Substitutions in a nanobody against a DUF3263 protein

Our target is the DUF3263 domain-containing protein from Nocardioides zeae.

Here is the target sequence: MDDVTVTLTQDEALVVWAALRRWNDSDALDGLLLDGEPTALHRLLGALRDTLAATEGVEPSQVGAARSRLAG

Here is the starting nanobody, numbered sequentially along its chain: QVQLQESGGGLVQAGGSLRLSCAASGSSVSDYIMDWDRQAPGKQRELVATIYRRGKIYYADSVKGRFTISRDNAKNTVYLQMNSLKPEDTAVYYCNAARFDDSGDVSAYWGQGTQVTVSS

Computed backbone of the complex, before any changes:
């Protein structure tokens, strides 16, 4: 069993989590995903959500601020 | 903003069933991505199931085939039907509502949780 570990900053995790949720909540990914990709993306989203849950609540402006910091 | 109240938890023997309810007030559940999460003592919170605004549904692998999420817009309530319960399903179950604005910022609201205990 070969697990892969990656390290993200809190900003990176928050922005990626929010993007995946937003894309899934729209039709942005319809027709783009190959077999297995929906499962992998949902597992990534769940893992990010679980890690971010330790930060207790996501305020409305936190994602925007994180995006701004990353955009530099 | 939305307020969420979970109910339907309790003590059940392994193999049994429970149906959790997440009643919303202040806003319509149809405007939100709705999740069920759970947290067992000493463990991190785990995403169990999601129903997106357009109806797409996701389940954690550990509950696929046993749990069903659904939404009743007329009652402004989201449900989690839990069948074939196992002791490992013992946890506090939380309902969450999340919504993105036009700028991509998120608002998220949690209920206070309902305890599910599955005995062997």
């Amino acid at each position: 069993m070969d697990d892969v570990t990656v390290t993200l900053t809190q900003d990176e995790a928050l922005v990626v989590w929010a993007a995946l949720r937003r894309w899934n909540d729209s039709d942005a990914l319809d027709g783009l995903l190959l077999d297995g990709e929906p499962t992998a993306l949902h597992r990534l989203l769940g893992a990010l959500r679980d890690t971010l849950a330790a930060t207790e609540g996501v305020e409305p402006s936190q994602v925007g601020a994180a995006r701004s910091r990353l955009a530099g | 903003q939305v307020q969420l109240q979970e109910s339907g938890g309790g003590l059940v023997q392994a193999g049994g069933s429970l149906r959790l309810s997440c009643a919303a007030s202040g806003s319509s559940v149809s405007d939100y991505i709705m999740d069920w999460d759970r947290q067992a003592p000493g463990k991190q919170r785990e995403l169990v199931a999601t129903i997106y605004r357009r109806g797409k549904i996701y389940y954690a692998d550990s509950v696929k085939g046993r749990f069903t999420i659904s939404r009743d817009n007329a009652k402004n309530t989201v449900y989690l039907q839990m069948n074939s319960l196992k002791p490992e399903d013992t946890a506090v179950y939380y309902c969450n509502a999340a919504r993105f604005d036009d700028s991509g910022d998120v608002s998220a609201y949690w209920g206070q949780g309902t305890q599910v205990t599955v005995s062997s």

All structures and effects on binding are computed estimates, untested by experiment.

We begin with D35N, in the nanobody's CDR1, where Asp35 forms salt bridges with the target's Arg21 and Arg49. According to the structural model, this substitution greatly decreases binding. The mutant cannot be placed reliably on the target, but a neutral amide is presumably a poor replacement for a negative charge between arginines. The starting design remains our baseline.

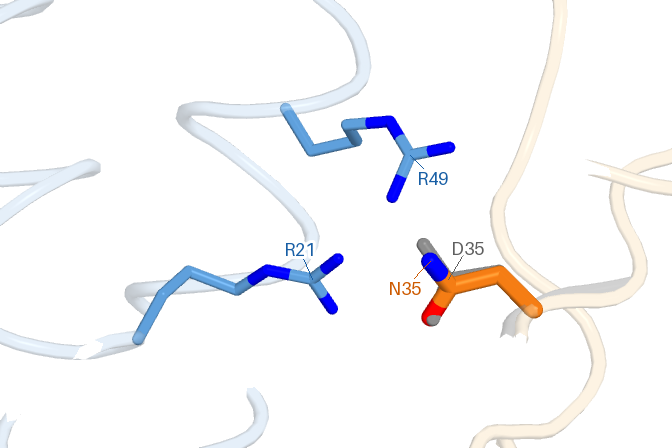
D35N is laid onto the earlier pose, with the old side chain gray, the new one orange, and target residues Arg21 and Arg49 blue. The close-ups each come from a single predicted structure, whose polar contacts are dashed; the text follows the consensus of the predictions, so the two can differ.

Now take S103A, in CDR3. The backbone of Ser103 hydrogen-bonds to the target's Arg67. What this mutant does to predicted binding is essentially nothing. Ala103 only grazes Arg67, which suggests that the hydrogen bond contributes little. We keep serine.

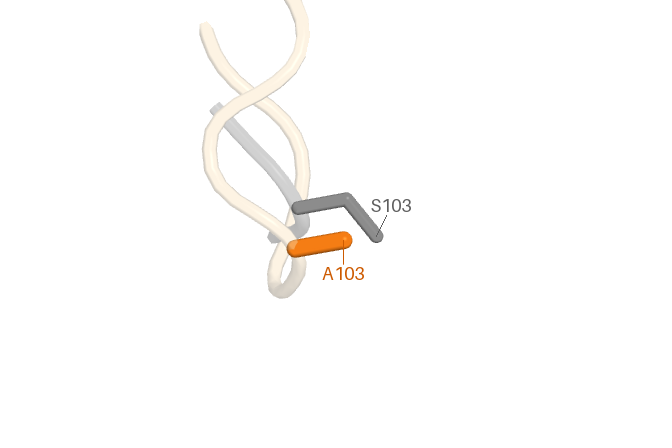
S103A is shown with no target residue close enough to draw.

The next mutant combines D35A with Y58E. Asp35 pairs with the target's Arg21 and Arg49, while Tyr58, in CDR2, rests against the target's His42. With both substitutions in place, binding is expected to decrease relative to the baseline. No dependable pose emerges. Losing the charge at 35 is a plausible cause, but we cannot separate the two effects, and we keep neither change.

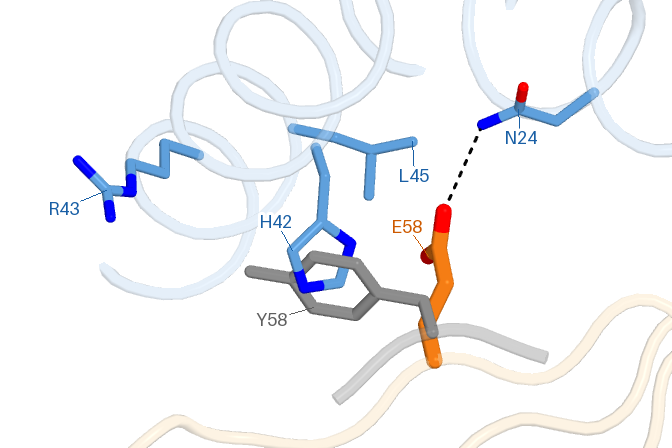
Y58E is shown with target residues Asn24, His42, Arg43 and Leu45.

Consider A98D, in CDR3, where Ala98 only just reaches the target's Arg21. According to the model, this substitution increases binding. Asp98 forms a salt bridge with Arg21, and that added attraction apparently outweighs the loss of a hydrogen bond from the nanobody's Asp105 to the backbone of the target's Gly64. This mutant becomes the baseline.

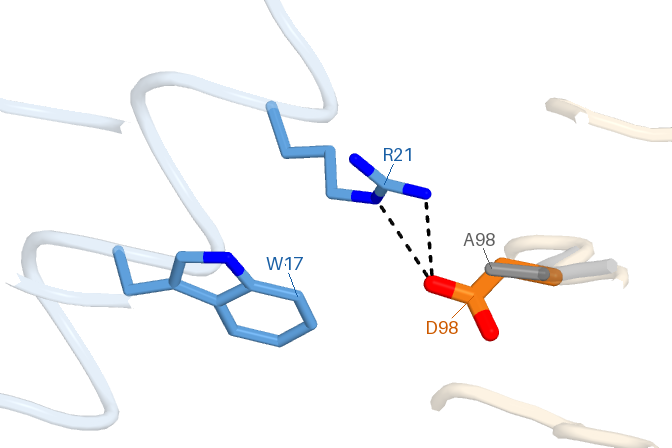
A98D is shown with target residues Trp17 and Arg21.

In CDR2, K56R and Y58T come together. In the baseline, Lys56 brushes the target's Asn24, and Tyr58 lies against its His42. What the pair does to predicted binding is improve it. Arg56 nestles against Asn24, hydrogen-bonds to its backbone and forms a salt bridge with the target's Asp30. Thr58 stays against His42 and adds a hydrogen bond to it.

Nearby, the nanobody's Leu47 gains a backbone hydrogen bond to His42 and contact with the target's Gly46. On the other hand, the nanobody's Asp37 comes close to the like-charged target Asp50, and the nanobody's Asp105 loses its salt bridge to target Arg67. The new polar contacts probably outweigh those costs, though neither substitution can take the credit alone. Both join the baseline.

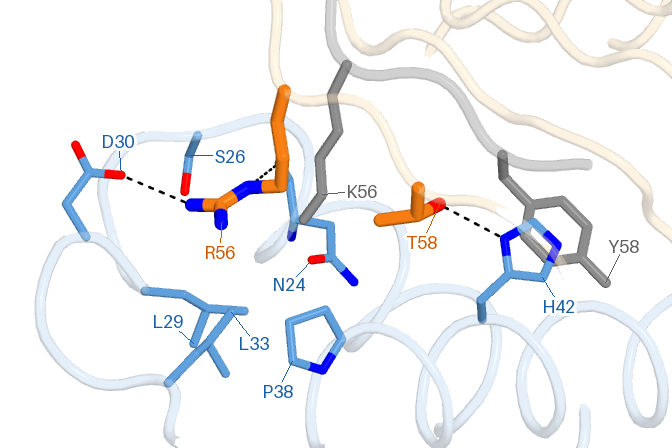
K56R and Y58T are shown with target residues Asn24, Ser26, Leu29, Asp30, Leu33, Pro38 and His42.

Next is D102A, at a CDR3 aspartate that has no lasting contact with the target. Once this substitution is made, binding is expected to stay level with the baseline. Ala102 makes no lasting contact either, so the charge seems dispensable, although the nanobody's Arg56 sits less snugly against target Asn24. We keep aspartate.

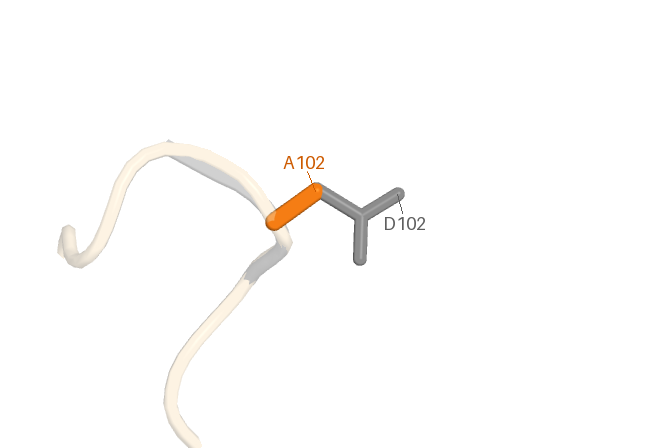
D102A is shown without target residues, none being near enough.

What about I33D? Ile33, in CDR1, lies against the target's Arg21 and Asp25. According to the model, the substitution sharply decreases binding. Asp33 does form a salt bridge with Arg21, but it also puts negative charge beside Asp25, and the nanobody's Thr58 loses its hold on target His42. Repulsion and lost packing likely cost more than the bridge returns, so isoleucine stays.

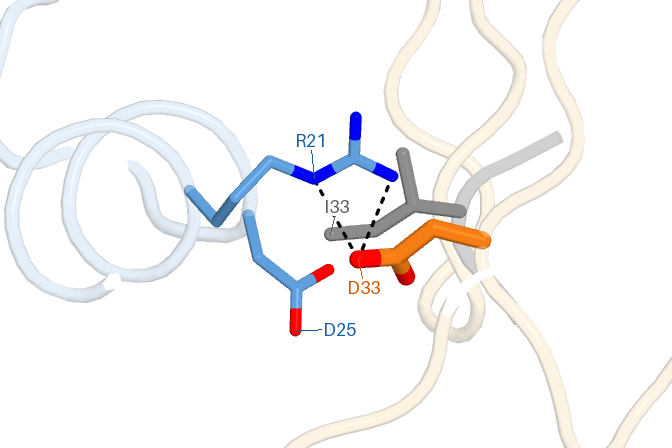
I33D is shown with target residues Arg21 and Asp25.

We turn to R53N, in CDR2. Arg53 engages the target's Asp25 through close packing, a salt bridge and a backbone hydrogen bond. What this mutant does to predicted binding is reduce it. Asn53 retains only the backbone bond, presumably because it lacks arginine's reach and charge. Salt bridges gained elsewhere do not appear to compensate, and we keep arginine.

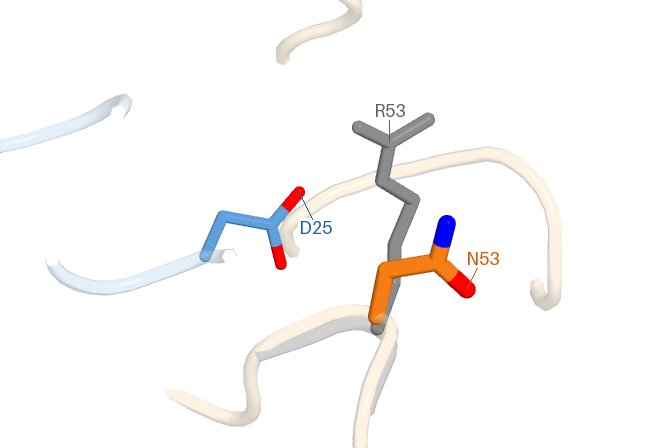
R53N is shown with the target's Asp25.

Now consider V106N, in CDR3, where Val106 sits against the target's Trp17 and Pro60. With this substitution, binding is expected to increase over the baseline. Asn106 preserves that packing, and its backbone hydrogen-bonds to the backbone of target Ser61. The nanobody's Tyr52 also gains a hydrogen bond to target Asn24, and its Arg54 a salt bridge to target Asp27. Since the new bond at 106 joins backbones, the benefit may come from how the loop settles. This is our new baseline.

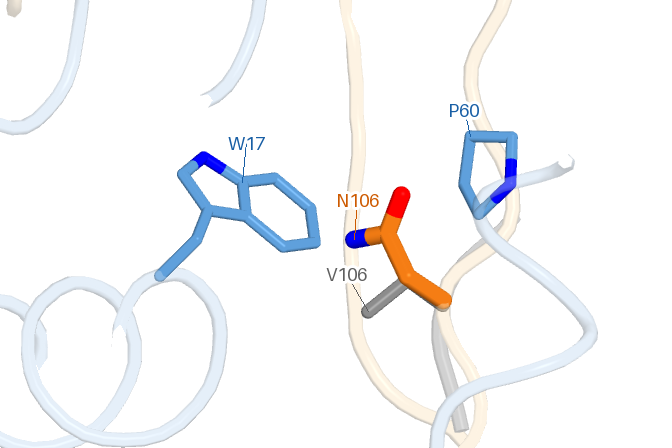
V106N is shown with target residues Trp17 and Pro60.

Y59W enlarges a CDR2 residue that only skims the target's Thr39 and His42. According to the model, it leaves binding about the same. Trp59 is just as peripheral, so the larger ring seems to add nothing, and the nanobody's Arg54 loses its bridge to target Asp27 at little apparent cost. Tyrosine stays.

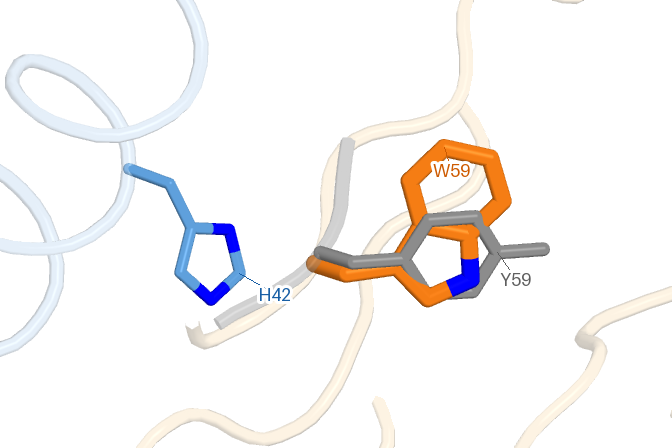
Y59W is shown with the target's His42.

With D98N, we return to the CDR3 aspartate that pairs with the target's Arg21. What this mutant does to predicted binding is reduce it greatly. Asn98 still hydrogen-bonds to Arg21, but the salt bridge is gone. The nanobody's Phe100 also parts from target Arg22, and its Asp105 from target Ser61 and Gly64. Asparagine is nearly the same size as aspartate, which points to charge as the important property. We keep Asp98.

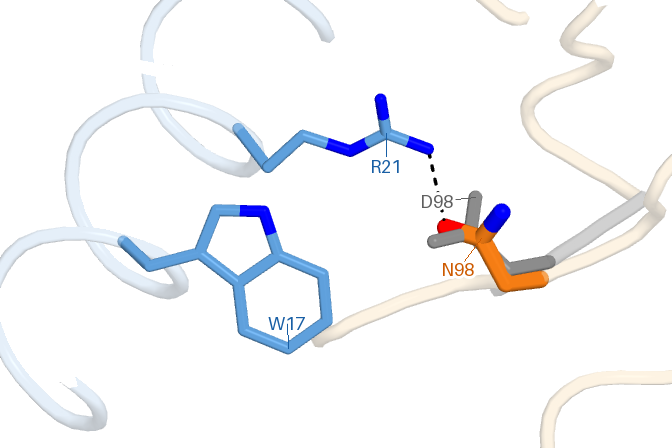
D98N is shown with target residues Trp17 and Arg21.

D98R replaces that same partner of target Arg21 with an arginine. Here binding is expected to fall far below the baseline. There is no trustworthy pose to inspect, but a long, positive side chain would probably repel and crowd Arg21. That fits with aspartate also outperforming alanine and asparagine, and the baseline stands.

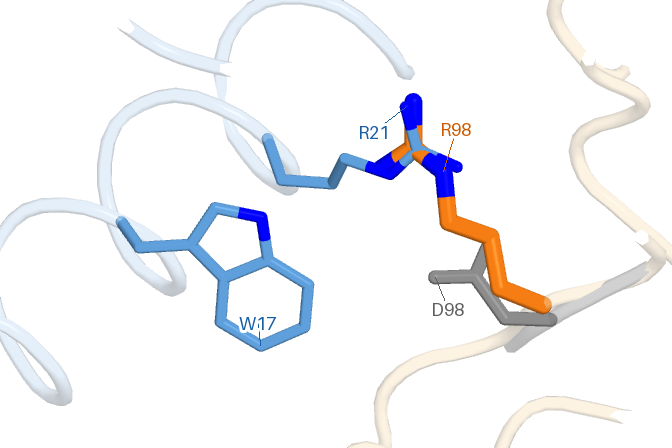
D98R is laid onto the earlier pose, with target residues Trp17 and Arg21.

Now Y59W and D102A are combined. Tyr59 lightly touches the target's Thr39 and His42, while Asp102 has no regular partner. According to the model, the pair leaves binding essentially unaffected. Neither new residue engages the target any further, which may explain the result, though hydrogen bonds from the nanobody's Lys64 to target Thr39 and from its Asn106 to target Ser61 drop out. Neither substitution is kept.

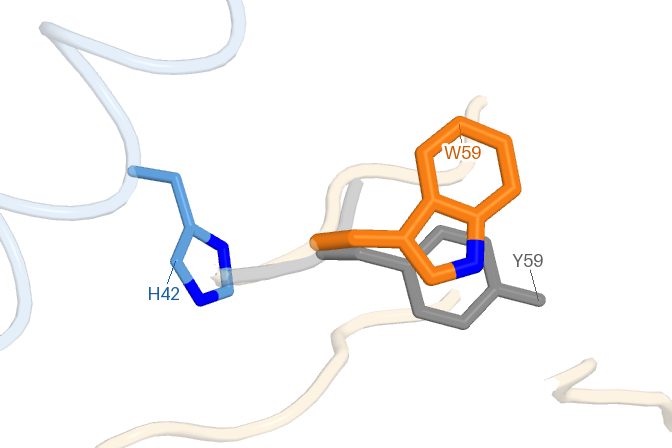
Y59W, from the double mutant, is shown with the target's His42.

D35P puts proline in place of the CDR1 aspartate that bridges the target's Arg21 and Arg49. What it does to predicted binding is cut it sharply. Pro35 touches Arg49 but forms no salt bridge, and the nanobody's Ile33, Tyr52 and Arg54 all lose contacts. Proline may distort the backbone, but the missing charge is common to every mutant at this position and is the simpler explanation. Asp35 stays.

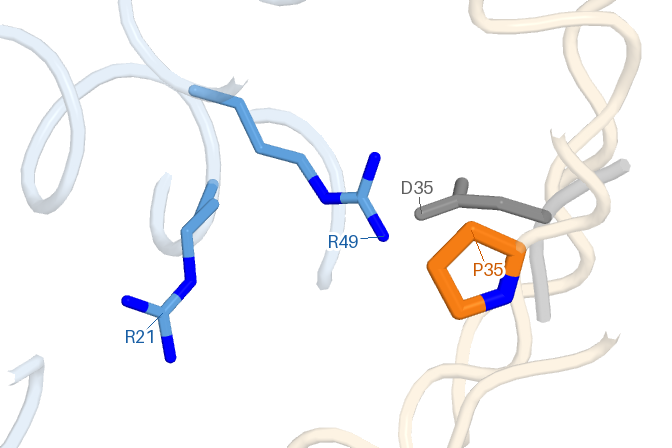
D35P is shown with target residues Arg21 and Arg49.

D102A now comes alone on the current baseline, where Asp102 still has no stable contact with the target. Once it is made, binding is expected to stay level. Alanine finds no partner either, consistent with a position outside the interface, and the baseline is unchanged.

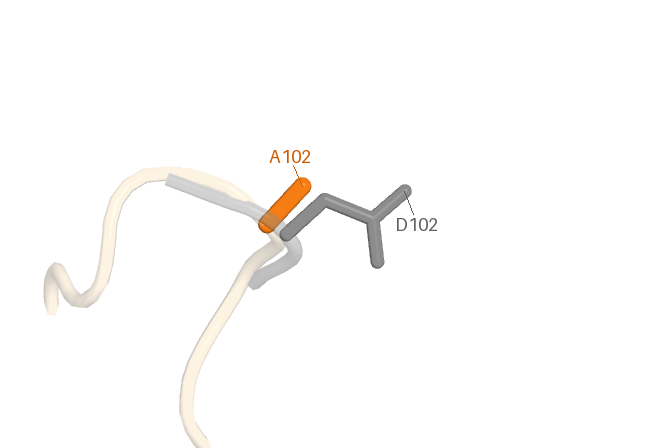
D102A is shown with no target residue within drawing distance.

Take T50Y, in CDR2, where Thr50 makes only glancing contact with the target's Arg21 and His42. According to the model, this substitution greatly decreases binding. The mutant has no reliable pose, so contacts cannot tell us why, but the tyrosine ring may be too large for the space. We keep threonine.

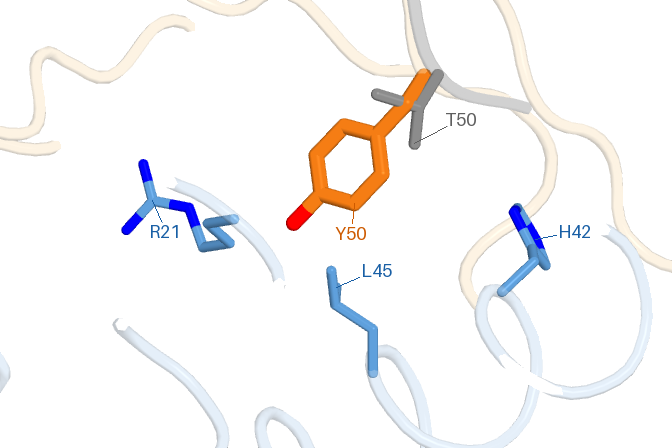
T50Y is shown with target residues Arg21, His42 and Leu45.

The best design therefore carries K56R, Y58T, A98D and V106N. It is predicted to bind far better than the starting nanobody, with a confidently modeled interface.

Here is its sequence: QVQLQESGGGLVQAGGSLRLSCAASGSSVSDYIMDWDRQAPGKQRELVATIYRRGRITYADSVKGRFTISRDNAKNTVYLQMNSLKPEDTAVYYCNADRFDDSGDNSAYWGQGTQVTVSS

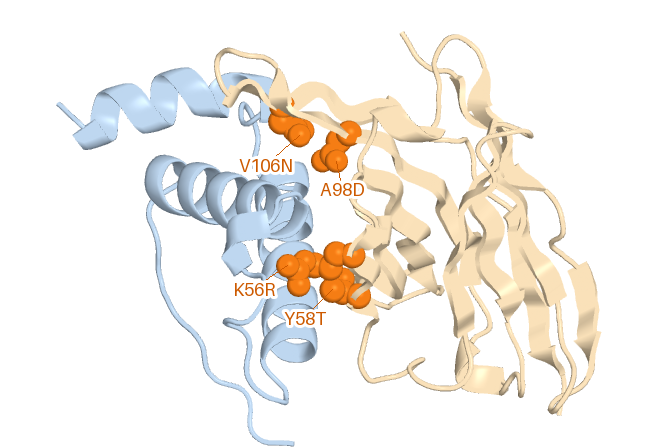
The whole final complex has the target in pale blue and the nanobody in pale orange, with side chains that differ from the start as orange spheres.

So what does this target want? The predictions favor aspartates at nanobody positions 35 and 98, both facing the target's Arg21, with 35 also reaching its Arg49. They favor arginines at nanobody positions 53, 54 and 56, opposite the target's Asp25, Asp27 and Asp30, although 54 is never varied and Arg56 is tested only alongside Thr58, which hydrogen-bonds to target His42. They also favor a nonpolar isoleucine at 33, and an asparagine at 106 that stays against the target's Trp17 and Pro60.

The substitutions tried at nanobody positions 59, 102 and 103 make little predicted difference. What the predictions advise against is removing the charge at 35, 53 or 98, placing an acid at 33 beside the target's Asp25, and putting a bulky ring at 50.